The starting design is an antibody Fv that sits across helices, strands and loops of an AMP-binding enzyme from Corynebacterium belfantii.

Target sequence: MTQKAYTAGWFHSGDLGYKDEDGYFYIVYHLKDLIITGGENVYPAEVERVIAENDDIFGNAVVGFPDERWGETIVAVVQPRPGATITIGALRAHCERHLARYKLPRHLVVVDEILRNSAGKIDKIGLRRVVEEELTQQAGSAV

Starting design: VH: QVQLQQSGAELMKPGASVKISCKATGYTSTRLALAWVKQRPGHGLEWIGEIRLRSGATNYNEKFKGKATFTADTSSNTAYMQLSSLTSEDSAVYYCARVNLSTGSLDYWGQGTTLTVSS VL: DIQMTQTTSSLSASLGDRVTISCRASQDISLDLNWYQQKPDGTVKLLIYYTSNLQSGVPSRFSGSGSGTDYSLTISNLEQEDIATYFCQQYFKSPATFGGGTKLEIK

Structure prediction before any mutation:
Amino acid sequence: MTQKAYTAGWFHSGDLGYKDEDGYFYIVYHLKDLIITGGENVYPAEVERVIAENDDIFGNAVVGFPDERWGETIVAVVQPRPGATITIGALRAHCERHLARYKLPRHLVVVDEILRNSAGKIDKIGLRRVVEEELTQQAGSAV
Amino acid sequence: QVQLQQSGAELMKPGASVKISCKATGYTSTRLALAWVKQRPGHGLEWIGEIRLRSGATNYNEKFKGKATFTADTSSNTAYMQLSSLTSEDSAVYYCARVNLSTGSLDYWGQGTTLTVSS
Amino acid sequence: DIQMTQTTSSLSASLGDRVTISCRASQDISLDLNWYQQKPDGTVKLLIYYTSNLQSGVPSRFSGSGSGTDYSLTISNLEQEDIATYFCQQYFKSPATFGGGTKLEIK
């Protein structure tokens, strides 16, 4: 599929999207999930693949979230395996072995289940809502 | 601001069981998690474990498996810890604390519950 | 289990002093270290999380540093209200574990 021209930007819900030169608006959810943190591009799928290599993690999703300092901050949403505990410190230590430091999550949100839509794909819109709720209620989680 | 209110002091006989409560009030996440910590004079602080109230998921320190059992009532944001087969070793102050699920830190603490086990 | 050691169990200092409390982990905990203050009345507060992040409402005279296995809490310009016992804690790996505590007194 050929893209003509587009402008990337923030939406009220925290979703990323673009508009082509004909004015059609596109939400390319997994292709346009790009996180821009401190001026650097971070692709959630790259971070998700590294997180998934942790044997204590059953499922994960990586999303961007608005941040006054960084523009966007990187949030890892993680479903631990039964009996496992995941903290941001342990997660960052794992990720640092495989990713540049600017790609490391600064927030961790632990969930009972990673939300999926009716097609079986990760529901990143629903997860961003969960992230918004958790980050506004739990001060002192950022690293 | 989150506040944690624990049930009052308990005086118990060896062999009995006791249930200590911890109620969270104020603005809290729907993903509330509470930890329990034991403090005896001369033994410092010992982490007993934690419970996520909504799911009931628990993580116990192996040392306390069989001794401590966690339950919760999500409608009242109250966690409970039951201590069974009490001995003098169970005499301590027990704290509940809210777990910051991201950092593992205990960011708000209850006032503590003193348990005395004597014959 | 990861053992946390605070070799100094008791410390006396004067008002206005700078005090450093040490904590050592039995293995690398990758900055995943927290500090708590327990007042004589039993009240416990989180001071510092993830080595050096100051909890909201904690005075800026408290600071934390360290890496690997060695961590420290520094109190600058010691005040009367700082009389307490200070505990380090890791949760890099379950179970969470605490140091034995350092009791701070004002002479």

All structures and binding effects here are computed predictions, not measurements. The prefixes H: and L: mark the binder's heavy and light chains, each numbered sequentially; unprefixed residues are the target's.

The heavy chain meets helical Glu134 and Gln137, strand residues Leu108 and Val110, and nearby Asp112. The light chain lies along Thr85 to Ala93, where a loop runs into a helix. Each mutant is made from, and compared with, the baseline: the best design so far.

## H:Ser29

In CDR-H1, H:Ser29 hydrogen-bonds to Glu134 and, through its backbone, to Gln137. Does glycine in place of H:Ser29 reduce binding?

Yes, predicted binding falls, so serine stays. No reliable bound structure emerges. Glycine lacks the hydroxyl and makes a loop more flexible, and either could explain the loss.

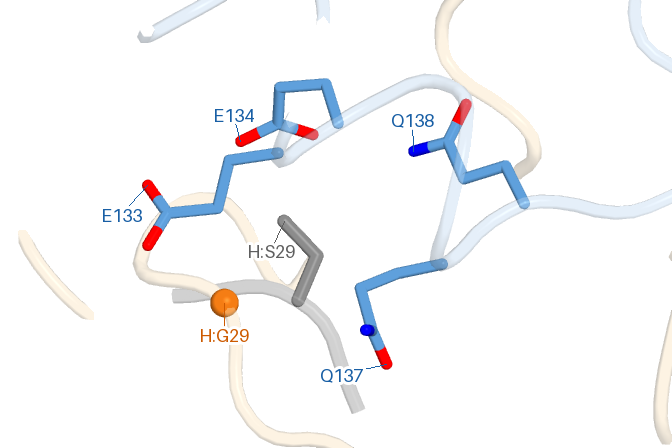
Glycine in place of H:Ser29 near Glu134 and Gln137, with the old side chain gray, the new residue orange and target residues blue. Dashes in these pictures mark polar contacts in a single prediction; the text counts only contacts that most of the models share.

## H:Glu50 and L:Asp32

H:Glu50 grazes Thr85, while L:Asp32 hydrogen-bonds to Thr87 and rests against Gly89. Could isoleucine in place of H:Glu50, with asparagine in place of L:Asp32, weaken the interaction?

Yes, it is predicted to weaken greatly, and neither change is kept. The mutant cannot be placed with confidence. Both changes remove a negative charge, but their effects cannot be separated.

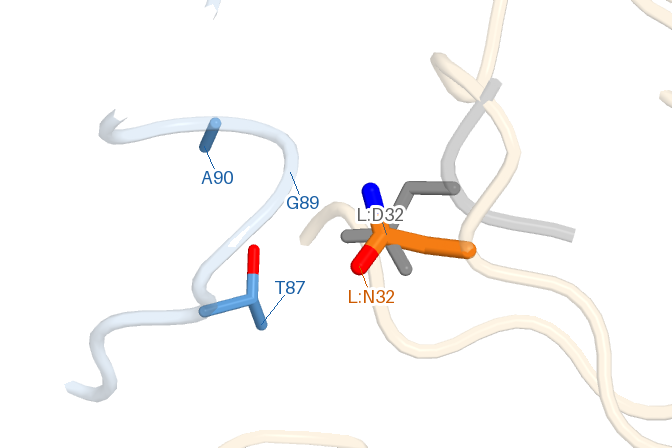
Asparagine in place of L:Asp32, beside Thr87, Gly89 and Ala90.

## H:Arg31 and L:Tyr50

H:Arg31 forms a salt bridge with Glu134, and L:Tyr50 lies against Gly89 and Val143. How does methionine in place of H:Arg31, with phenylalanine in place of L:Tyr50, affect the bound state?

The modelled bound state is strongly destabilised, and the baseline stands. The new contacts are uncertain. Neutral methionine cannot form the salt bridge, a plausible cause, though the missing tyrosine hydroxyl may also matter.

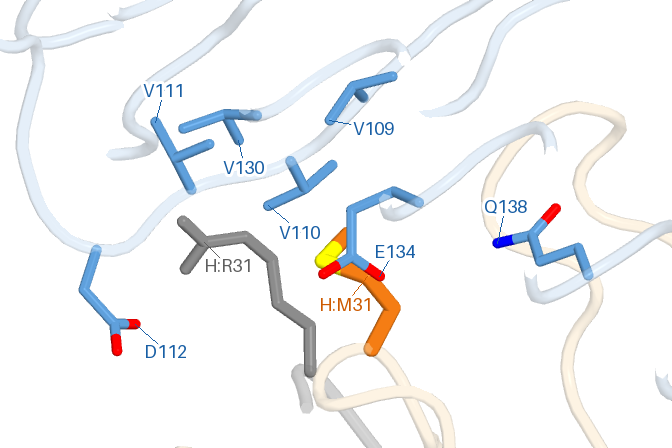
Methionine in place of H:Arg31, with Val111, Val130 and Glu134.

## H:Arg98

At the base of CDR-H3, H:Arg98 only brushes Gln137 and Gln138. Does serine in place of H:Arg98 reduce binding?

No, predicted binding increases, and this mutant becomes the baseline. The serine makes no lasting target contact. Elsewhere, L:Asp32 gains hydrogen bonds to the backbone of Gly89 and Ala90, and L:Tyr50 settles against Ile88. Hydrogen bonds from H:Asn59 to Thr85 and from H:Ser102 to the Leu108 backbone disappear. Removing a bulky side chain may let the binder reseat on the helix.

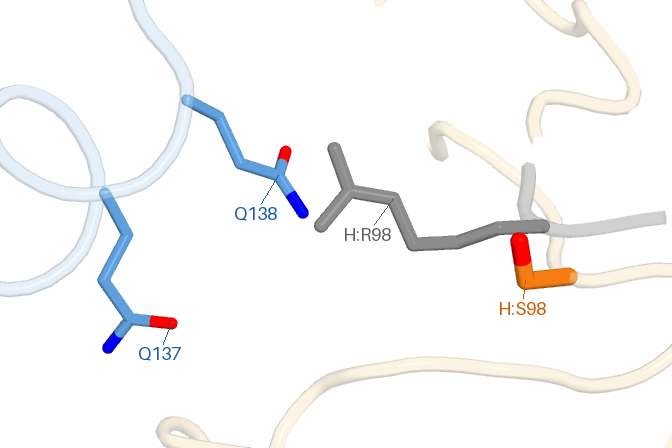
Serine in place of H:Arg98, near Gln137 and Gln138.

## L:Ser30

In CDR-L1, L:Ser30 scarcely reaches Gly89 and Ala93. Could tyrosine in place of L:Ser30 weaken the interaction?

Unlikely; it is predicted to stay similar, and the baseline keeps serine. The ring leans on Ala93, and L:Tyr49 picks up contact with Ser141. This extra packing seems too peripheral to help.

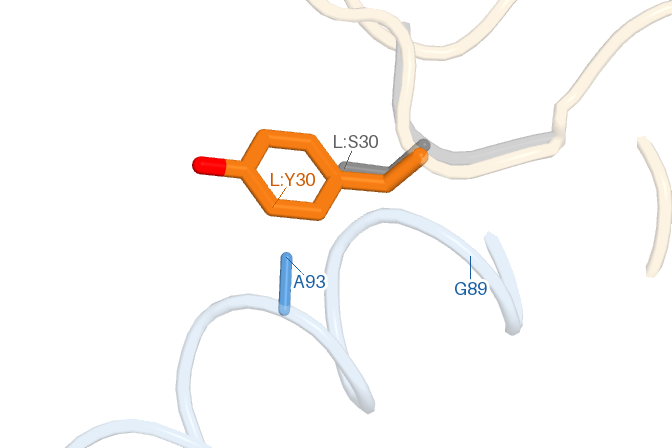
Tyrosine in place of L:Ser30, beside Gly89 and Ala93.

## L:Asp32

L:Asp32 now hydrogen-bonds to Thr87 and the backbone of Gly89 and Ala90. How would you characterise the impact of phenylalanine in place of L:Asp32?

The predicted bound state is greatly destabilised, so aspartate remains. No convincing complex forms in the model. Gly89 and Ala90 lie in a helix's first turn, where exposed backbone NH groups welcome a negative charge. Phenylalanine offers neither charge nor comparable hydrogen bonds. A need for that charge would also fit the earlier asparagine mutant, although it carried a second change.

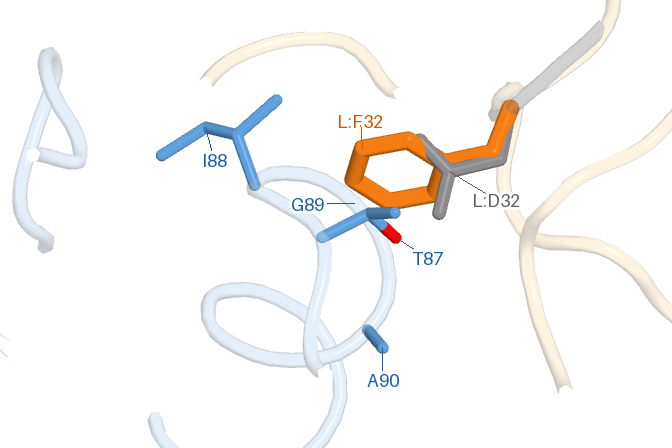
Phenylalanine in place of L:Asp32, overlaid on the baseline pose beside Thr87, Gly89 and Ala90.

## H:Ser102

In CDR-H3, H:Ser102 makes a backbone-to-backbone hydrogen bond with Ile88 and nestles against Leu108. Does isoleucine in place of H:Ser102 reduce binding?

Yes, predicted binding drops sharply, and the change is discarded. The mutant's placement is unresolved. Despite the hydrophobic neighbours, a larger, branched side chain probably fits poorly where the backbones approach so closely.

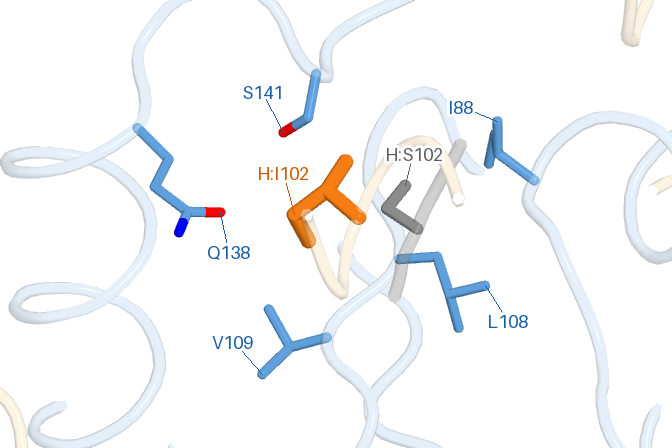
Isoleucine in place of H:Ser102, overlaid on the baseline pose near Ile88 and Leu108.

## H:Leu101

H:Leu101 makes hydrophobic contact with Val110. Could valine in place of H:Leu101 weaken the interaction?

Yes, a large weakening is expected, so leucine stays. There is no dependable structure to inspect, but valine is shorter and branches closer to the backbone, so it may fail to reach the strand.

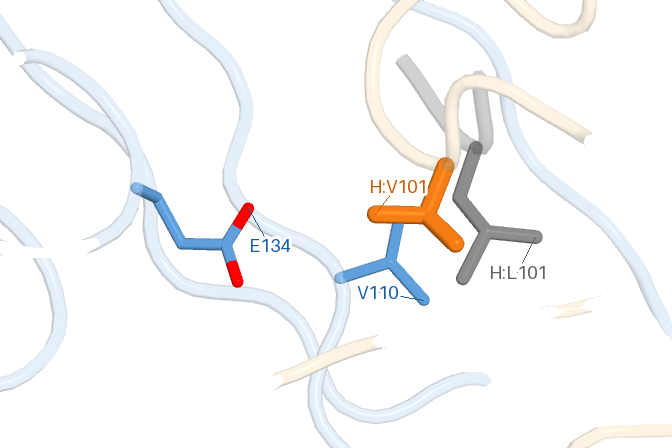
Valine in place of H:Leu101, overlaid on the baseline pose with Val110 and Glu134.

## H:Ser102 and L:Tyr49

H:Ser102 meets Ile88 and Leu108, while framework residue L:Tyr49 hydrogen-bonds to the Gly140 backbone. What does arginine in place of H:Ser102, with phenylalanine in place of L:Tyr49, do to the bound state?

The computed bound state is much less stable, and both changes are dropped. Arginine keeps the Ile88 backbone bond and adds hydrogen bonds to Gln138 and Ser141. Phenylalanine loses Gly140 and touches Ser141. Elsewhere, hydrogen bonds to Thr85 appear, while those from H:Thr28 to Gln137 and H:Ser29 to Glu134 vanish. Arginine's bulk, the lost tyrosine hydroxyl or both may be responsible.

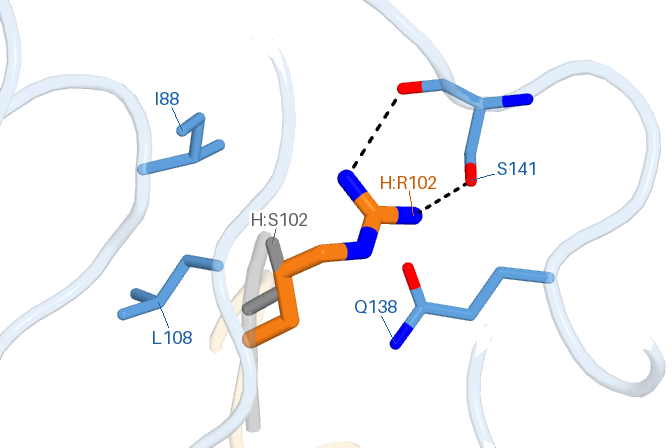
Arginine in place of H:Ser102, among Ile88, Leu108, Gln138 and Ser141.

## H:Ser102 with histidine

The baseline still holds serine against Ile88 and Leu108. Does histidine in place of H:Ser102 reduce binding?

Yes, predicted binding is far weaker, and serine is retained. Histidine keeps the Ile88 bond and adds others to Gln138 and the backbones of Arg106, Leu108 and Ser141. However, L:Asp32 loses its bonds to Gly89 and Ala90, and L:Tyr49 its packing against Gly140. As with isoleucine and arginine, size is the likely problem: making room here may cost better contacts elsewhere.

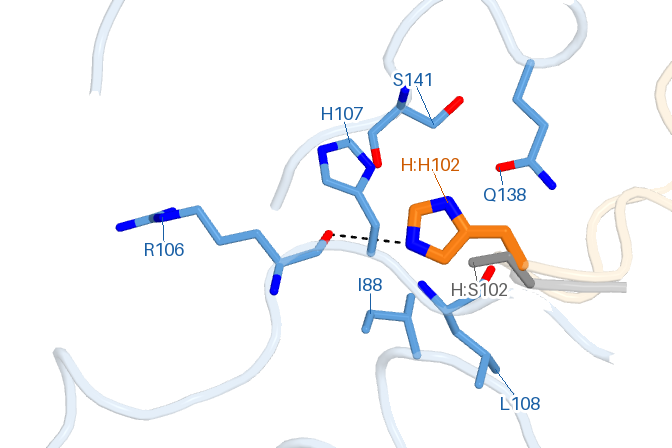
Histidine in place of H:Ser102, among Ile88, Arg106, Leu108, Gln138 and Ser141.

## L:Ser94

In CDR-L3, L:Ser94 makes only glancing contact with Thr85. Could tyrosine in place of L:Ser94 weaken the interaction?

Yes, it is predicted to weaken severely, leaving the baseline unchanged. No trustworthy pose results, and serine's faint contact does not explain the loss. The ring may crowd the target loop or distort CDR-L3.

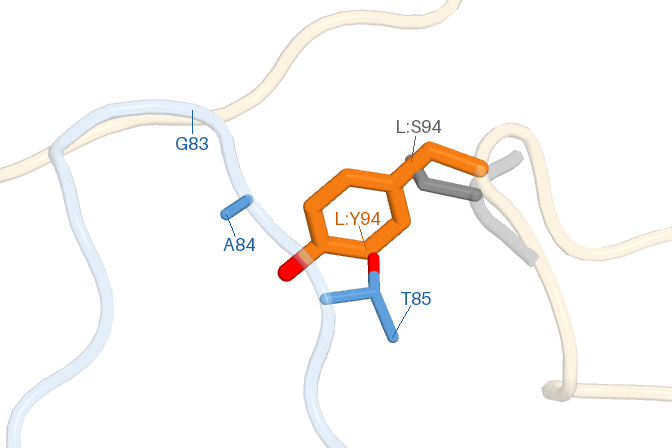
Tyrosine in place of L:Ser94, near Gly83, Ala84 and Thr85.

## H:Asn100 and H:Thr103

H:Asn100 skims Gln138 and Ser141, and H:Thr103 lightly touches Thr87 and Ile88. How does glutamine in place of H:Asn100, with valine in place of H:Thr103, affect the bound state?

The modelled bound state is stabilised, and both changes join the baseline. The new residues keep the same faint contacts. L:Ser30 now packs against Gly89 while L:Tyr50 ceases to, and Glu134 loses its hydrogen bond with H:Ser29 and its packing with H:Arg31. These shifts do not explain the gain, and neither change can be credited alone.

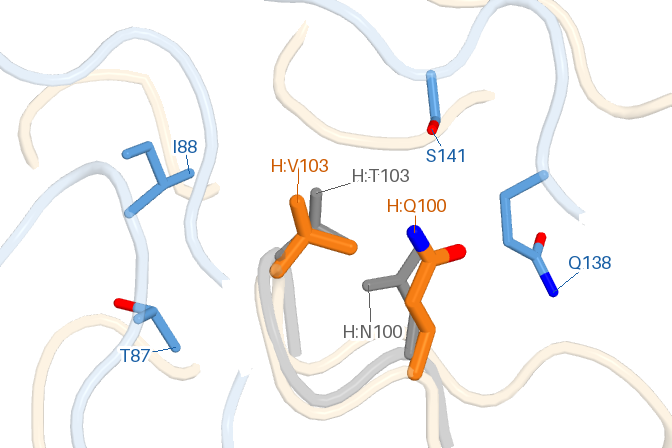
Glutamine in place of H:Asn100 and valine in place of H:Thr103, with Thr87, Ile88, Gln138 and Ser141.

## L:Tyr91

In CDR-L3, L:Tyr91 rests on Thr85. Does histidine in place of L:Tyr91 reduce binding?

No, predicted binding increases, and histidine is carried forward. It preserves the Thr85 packing, and its backbone hydrogen-bonds to Thr87. H:Asn59 also regains its bond to Thr85 and touches Gly83. The smaller ring may let the binder fit this loop more closely.

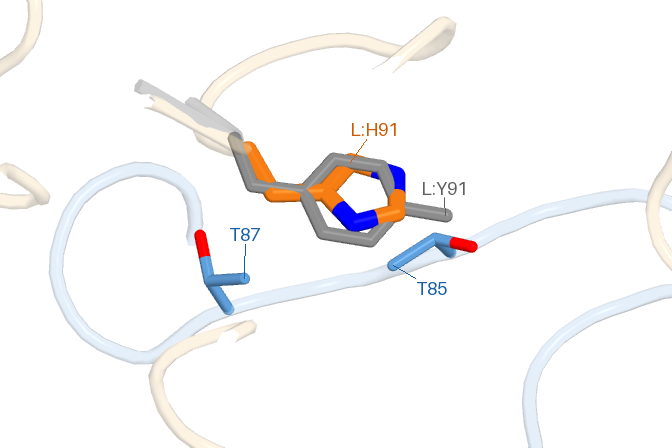
Histidine in place of L:Tyr91, beside Thr85 and Thr87.

## H:Ser55 and H:Leu101

In CDR-H2, H:Ser55 hydrogen-bonds to Asp112, while H:Leu101 still lies on Val110. Could asparagine in place of H:Ser55, with glycine in place of H:Leu101, weaken the interaction?

Yes, a much weaker interaction is predicted, and neither change is adopted. The binding geometry is uncertain. Losing leucine's reach would fit the valine result, but asparagine may also disturb the bond to Asp112.

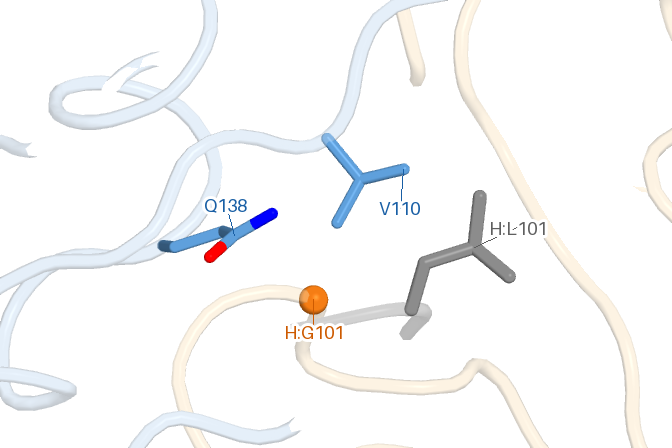
Glycine in place of H:Leu101, near Val110 and Gln138.

## What the target wants

The best design has serine in place of H:Arg98, glutamine in place of H:Asn100, valine in place of H:Thr103 and histidine in place of L:Tyr91. Its interface is confidently modelled, and its predicted binding is far better than the starting design's.

Final design: VH: QVQLQQSGAELMKPGASVKISCKATGYTSTRLALAWVKQRPGHGLEWIGEIRLRSGATNYNEKFKGKATFTADTSSNTAYMQLSSLTSEDSAVYYCASVQLSVGSLDYWGQGTTLTVSS VL: DIQMTQTTSSLSASLGDRVTISCRASQDISLDLNWYQQKPDGTVKLLIYYTSNLQSGVPSRFSGSGSGTDYSLTISNLEQEDIATYFCQQHFKSPATFGGGTKLEIK

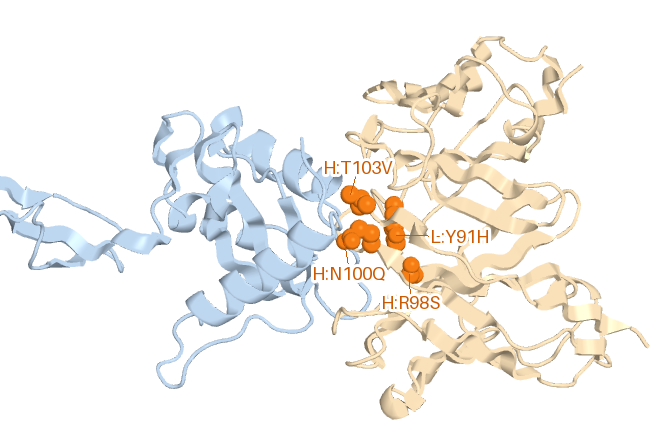
The whole final complex, with the target pale blue, the binder pale orange and side chains that differ from the start as orange spheres.

The predictions favor a carboxylate at L:Asp32 facing Thr87 and the start of the helix, a hydrophobic side chain with the reach of H:Leu101 on Val110, and a small residue at H:Ser102 beside the Ile88 backbone. They also prefer histidine to tyrosine at L:91 and serine to arginine at H:98, with H:Gln100 and H:Val103 supported only as a pair.

Around this core, the model pairs H:Arg31 with Glu134, sets H:Arg52 and H:Ser55 against Asp112, and lays the rings of L:Tyr50 and L:Phe92 on the helix, although no mutant isolates their contributions.

The predictions disfavor bulk at H:102, tyrosine at L:94, glycine at H:29, shortening H:Leu101 and removing the charge of L:Asp32. Extra contacts alone do not ensure better predicted binding, especially when existing hydrogen bonds are lost.